# A minibinder against a nuclear transport factor 2 family protein

The starting design was a 92-residue minibinder that lay across two neighboring stretches of its target, a nuclear transport factor 2 family protein from Burkholderiales. All structures and effects on binding described here were computed, and none has been tested experimentally.

Target sequence: MPPDRIVERNARRVPPSASTRGVAMSDTCEALVRRHWHEANRSAWDSFAALLSPGLVYEVPQTRERIRGSAGYVDLFRTWPGPWRAEVVNVIAQAGKAVTVIDFVTATERMTGITFFEIEAGKIARVTDFWPEPYEPPARFSKYIERYAPLPTDAS

Starting binder: MSERYQARIRVRLVDEEGRQLSPGIYRFLDRPIRTPDEALAAAREVIRENADTFAIYAAGRSVLARAEVLVLRPDGPELITVDAFPADLVRR

Computed backbone of the complex, before any changes:
């Protein structure tokens, strides 16, 4: 009797049906962080705050800035000079953690934000934020590098 | 005694049109910056300490090192912009 056939039958307990349930776990975290950006874009600060743990810690390692508490985190967004919007470019989520890549778009800027989320009891509990700075690179020796066109801002 | 700092220095290279040619390099100080001359001296120290990295980003182009010195004061933060540094610090 082939041993690999026995292992294959046991591995069948992770079929597409099981992936639906596992995907629901990841989709729950993904849905939460997508909702976070959606409510921020609408300036719906009560609905935005409802997604957050009261003891939320927000950090920006690049600047060594920290906010303790969800009220301060909401205040950061509410007071940020606008108009602005966050376009979600990508989301990667697993149980209890998610990362979003956004384009932060204003009339004059389009900036990349990379945000790490830790989720506890269905609430965002920790946020770690990175804002890579664009620059004009020096000439490269690699023949495989090409430059692509920038995406627009919200200039009116 | 926590994560405090009294000044933050951000230095980047720019071209003659002000276009950014490098990422910002951040330095955090636990000492006060009281005058623009102190801000200039602190900014020049950051540039000197990172001269090899800035030379890579400059890649022989005509560049200016632009520094922004954020000073944390009791009555609120103050931003001091400092430009124009010896080309030798950047091109060497």

On one side, binder Tyr26 and Phe28 rested on target Thr63, with Phe28 also reaching target Arg64, while binder Glu3 formed a salt bridge with target Arg66. On the other ran the target's loop from Glu133 to Pro138. Binder Arg10, Gln20, Gly24 and Tyr26 made polar contacts with its Glu133, binder Pro23 and Tyr57 lay against its Tyr135, and binder Ala59 and Arg61 met its prolines.

A script chose the mutations. Each mutant was built on and compared with the best design so far, the template.

## The binder's second strand

The first mutant, Phe28Asn, replaced the ring that lay on target Thr63 and Arg64. It was predicted to hurt binding. No reliable complex emerged, perhaps because a small amide cannot cover the threonine's methyl group and the arginine's aliphatic stem as a ring can.

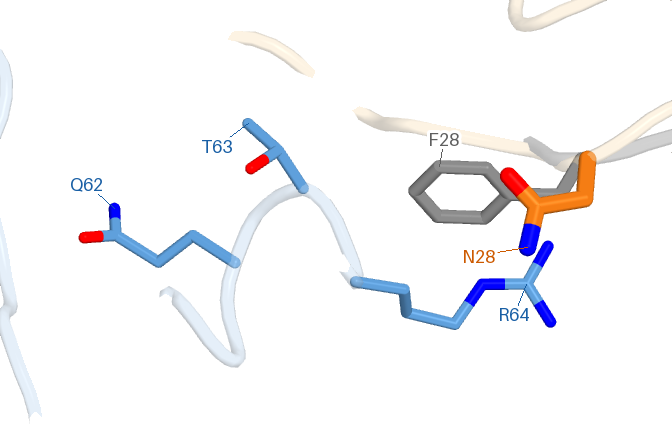
Phe28Asn overlaid on the template's pose near target Gln62, Thr63 and Arg64, with the old side chain gray, the new one orange and target residues blue. In every panel, a dashed line is a polar contact in that particular model; the text follows the consensus of the predictions, so the two can differ.

Phe28Leu put a branched hydrocarbon in place of the same ring. Judged against the template, its modeled hold on the target was looser. Its placement was also uncertain, suggesting that hydrophobicity alone was insufficient.

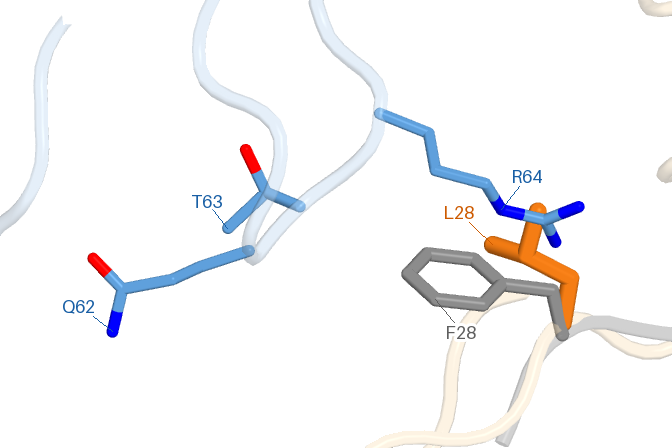
Phe28Leu overlaid on the template's pose beside target Gln62, Thr63 and Arg64.

Phe28Met offered that patch a longer, flexible side chain. Predicted affinity was lower, again without a dependable pose. Taken together, these substitutions suggested that the patch suited a broad, rigid aromatic face, and Phe28 stayed.

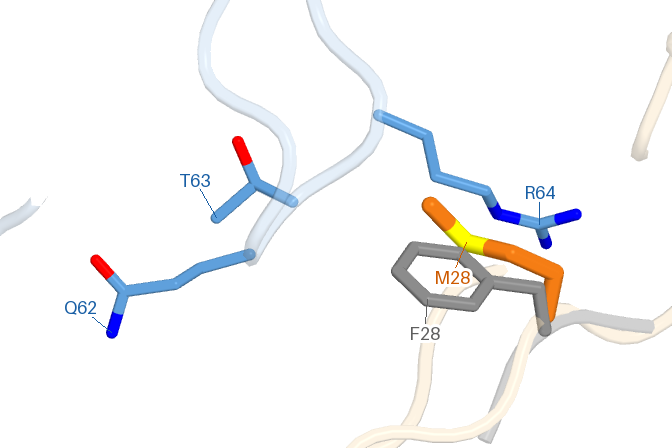
Phe28Met overlaid on the template's pose, with target Gln62, Thr63 and Arg64.

## The helix and loops facing the target's proline-rich stretch

Ala59Gly removed a methyl group that sat against target Pro138, in the loop after the binder's helix. The computed effect on binding was favorable, and this mutant became the template. Gly59 only grazed Pro138, but binder Arg61 now lay against that proline and hydrogen-bonded to the backbone of target Glu136 as well as Pro137. The extra room or backbone freedom may have let the arginine settle closer.

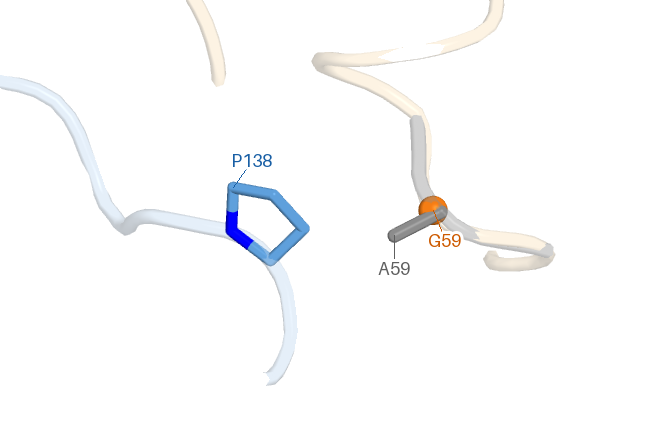
Ala59Gly near target Pro138, with the old binder overlaid on the new pose.

Ile56Leu altered a helix residue that just brushed target Pro138. Modeling suggested poorer binding, so Ile56 was kept. Leucine made the same marginal contact, leaving the loss unexplained by the interface.

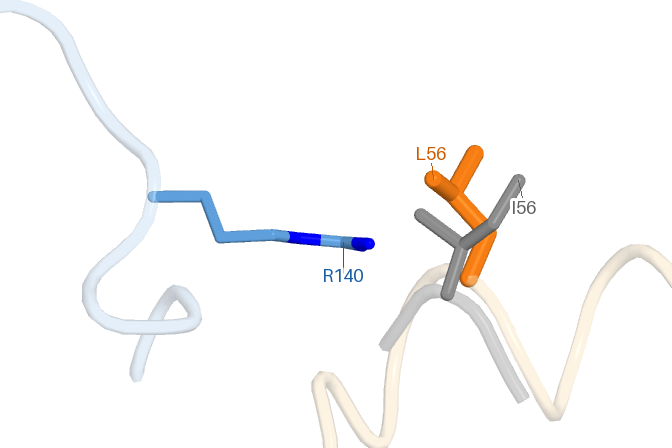
Ile56Leu, shown with target Arg140.

Arg61His changed the loop residue that bonded to the backbone of target Glu136 and Pro137 and leaned on Pro138. With this mutation, the association was expected to weaken greatly. The binder had no trustworthy placement. Arginine can donate hydrogen bonds to carbonyls at the end of a long reach, which the shorter, mostly neutral histidine probably could not reproduce.

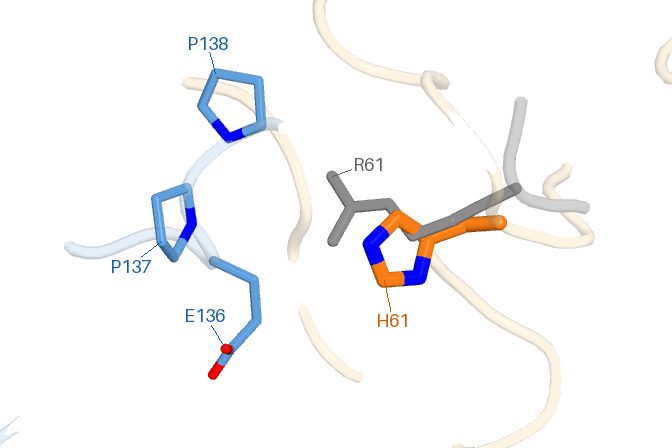
Arg61His beside target Glu136, Pro137 and Pro138.

Glu49Asp shortened an acidic helix residue that had no persistent contact with the target. It was predicted to help binding and was carried forward. Asp49 also stayed clear of the target, but elsewhere binder Tyr5 gained a hydrogen bond to the backbone of target Thr63, and binder Leu21 returned to its starting contact with target Glu136. Any effect was presumably indirect, perhaps a small shift in how the binder sat.

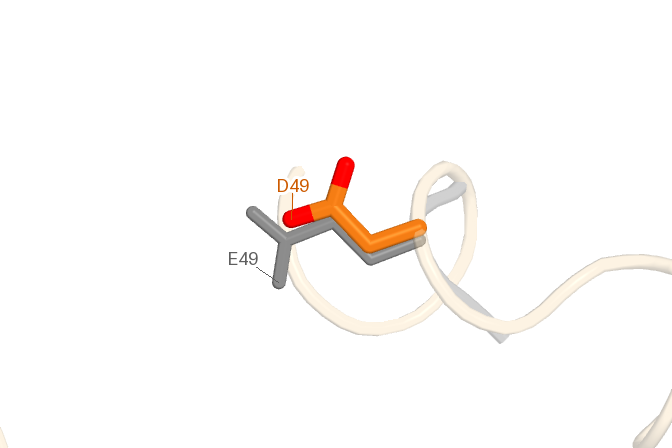
Glu49Asp, with no target residue near enough to be drawn.

Ser22Arg enlarged a loop residue that lightly touched target Tyr135. Against the template, the predicted hold was far looser. No convincing complex formed. With binder Leu21 and Pro23 on either side already against the target, there may have been little room for a long, charged side chain.

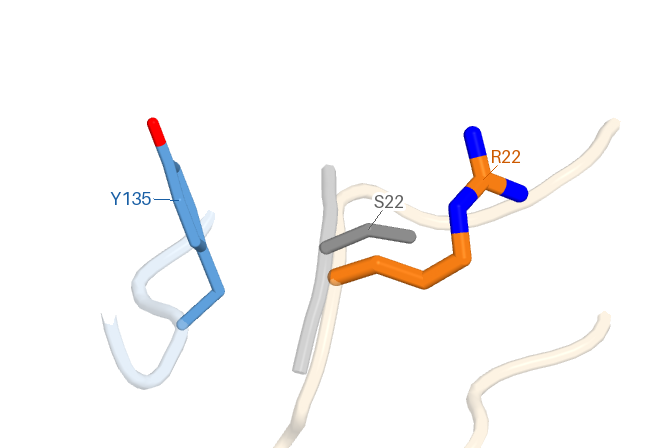
Ser22Arg next to target Tyr135.

The next mutant combined Ile47Val in the helix with Arg66Ala in the binder's third strand, neither position making lasting contact with the target. Its computed affinity was higher, and both mutations entered the template. The smaller residues made no lasting contacts either, so the interface offered no explanation, and neither mutation could be credited alone.

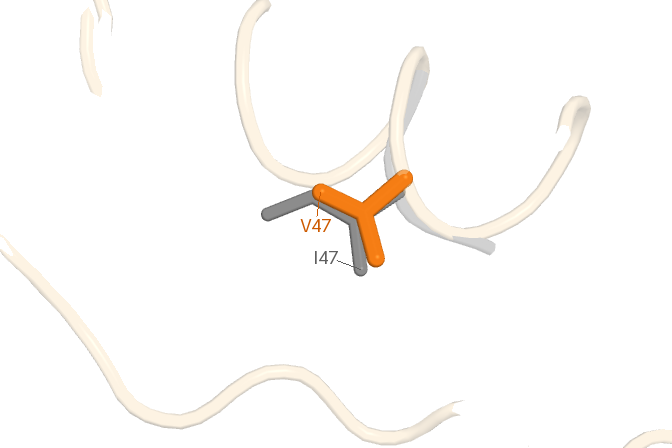
Ile47Val, with no target residue within drawing range.

Gln20Met came together with Tyr57Arg. Binder Gln20 had hydrogen-bonded to target Glu133 and paired backbone to backbone with Glu136, while binder Tyr57 rested on target Tyr135. The predicted effect was strongly unfavorable, and the pose became unreliable. Methionine lacks glutamine's hydrogen-bonding amide, and arginine gave up an aromatic pairing, so either could have been responsible.

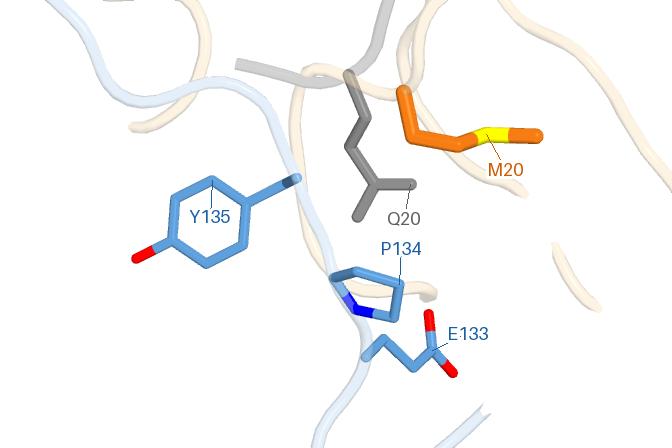
Gln20Met beside target Glu133, Pro134 and Tyr135.

## The binder's N-terminus and positions around the interface

Tyr5Lys was paired with Phe28Leu. Binder Tyr5 had bonded to the backbone of target Thr63 and lain against Arg64, the same residues that binder Phe28 covered. The calculations suggested much poorer binding. Lys5 made no consistent contact and Leu28 only skimmed the patch, although binder Tyr26 recovered its hydrogen bond to target Glu133. Losing both rings likely left the patch poorly covered. Phe28Leu had already fared worse alone, so the lysine's share was unclear.

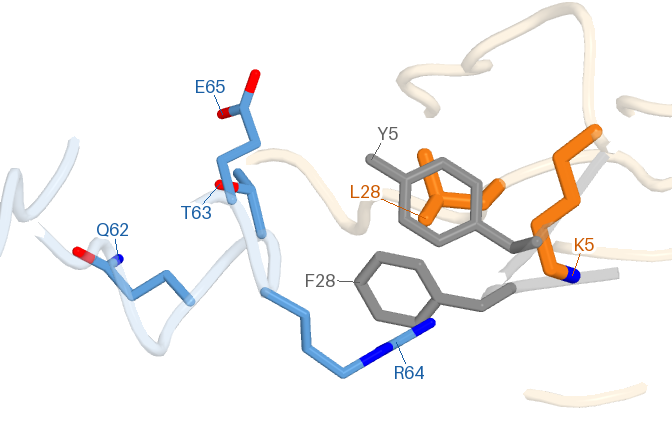
Phe28Leu and Tyr5Lys with target Gln62, Thr63, Arg64 and Glu65.

Glu3Arg and Tyr5Ser changed that tyrosine along with a glutamate that, in this template, only brushed target Arg64. The association was expected to weaken sharply. Neither new residue stayed in contact, and binder Leu21 left target Glu136, though the bond from binder Tyr26 to target Glu133 reappeared. Serine may have been too short to replace tyrosine, and the new positive charge may have been unwelcome near the target's arginines.

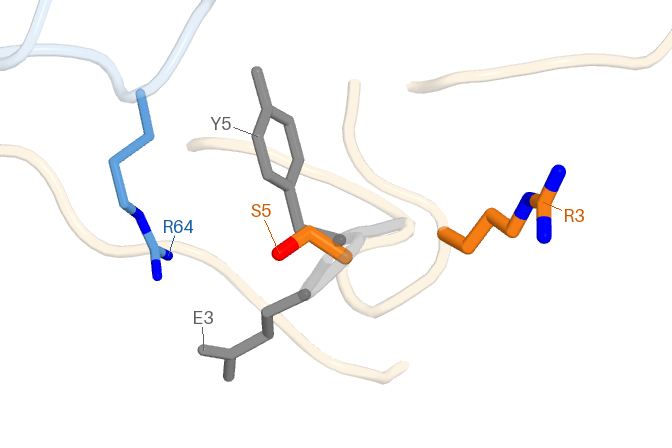
Tyr5Ser and Glu3Arg near target Arg64, with the old binder overlaid on the new pose.

Gly24Asp added a side chain to the loop glycine whose backbone hydrogen-bonded to target Glu133. It was predicted to hurt binding badly. The model could not place the binder with confidence. A carboxylate so near Glu133 would plausibly be repelled, and the loop may also have needed glycine's conformational freedom.

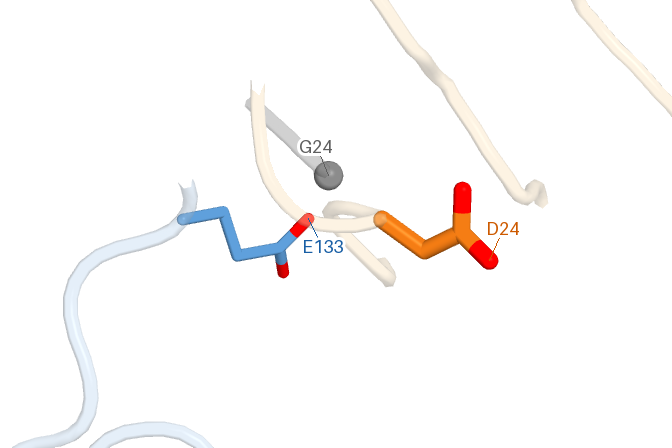
Gly24Asp overlaid on the template's pose beside target Glu133.

Ser2Trp and Ala58Val added bulk at an N-terminal position with no regular target contact and at a helix position that grazed target Pro138. The modeled hold was much looser than the template's. Trp2 found no stable partner and Val58 still only grazed the proline, while binder Tyr5 lost its bond to target Thr63 and binder Leu21 its contact with target Glu136. Either mutation might have shifted the binder, and β-branched valine is also less suited to a helix than alanine.

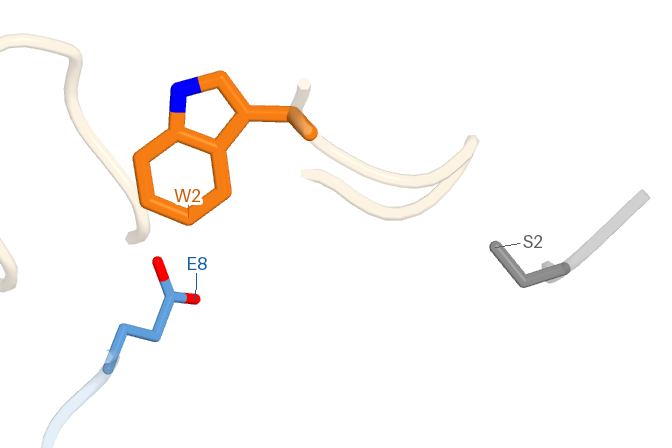
Ser2Trp near target Glu8, with the old binder overlaid on the new pose.

Tyr5Glu and Ser62Pro replaced the tyrosine on target Thr63 and Arg64 and a loop serine with no sustained target contact. Predicted affinity was far lower. Neither new residue engaged the target, and binder Arg8 came off target Thr63, although binder Tyr26 again bonded to target Glu133. Loss of the tyrosine was a plausible cause, but proline could also have distorted the loop beside binder Arg61.

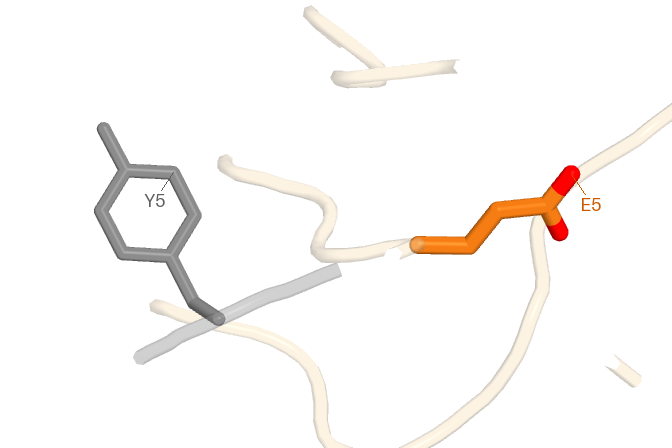
Tyr5Glu, with the old binder overlaid on the new pose and no target residue close enough to show.

## The interface as a whole

The best design carried Ile47Val, Glu49Asp, Ala59Gly and Arg66Ala. It was predicted to bind far better than the starting design, with a confidently modeled interface.

Final binder: MSERYQARIRVRLVDEEGRQLSPGIYRFLDRPIRTPDEALAAAREVVRDNADTFAIYAGGRSVLAAAEVLVLRPDGPELITVDAFPADLVRR

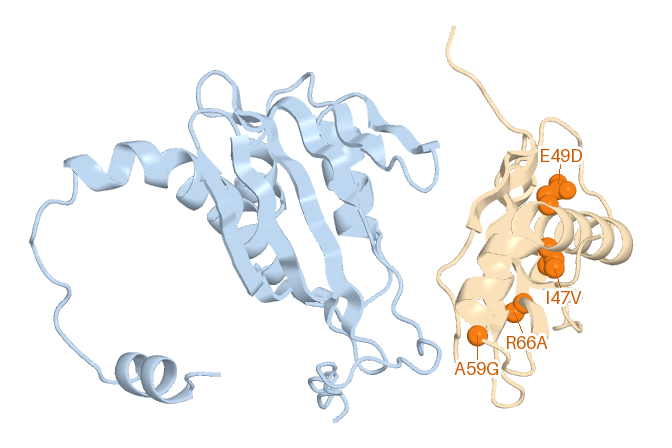
The final complex, with the target pale blue, the binder pale orange and side chains that differ from the start as orange spheres.

At target Thr63 and Arg64, the predictions favored aromatic cover from binder Phe28, alongside Tyr26 and Tyr5. The case for Tyr5 was less direct, since it was never mutated alone. Binder Arg8 added contact with Thr63 and a salt bridge to target Glu65.

Around target Glu133, the favored design supplied positive charge and hydrogen-bond donors through binder Arg10, Gln20 and the Gly24 backbone. Target Tyr135 was met by the rings of binder Pro23 and Tyr57, and target Glu136 by binder Arg19, Leu21 and the Gln20 backbone. The end of that target loop suited a long donor, binder Arg61, with glycine nearby at binder position 59.

The predictions argued against nonaromatic residues at binder position 28, an acid at 24, a bulky cation at 22 and histidine at 61. They favored keeping the contacting side chains intact while making modest trims at the edge of the interface or away from it.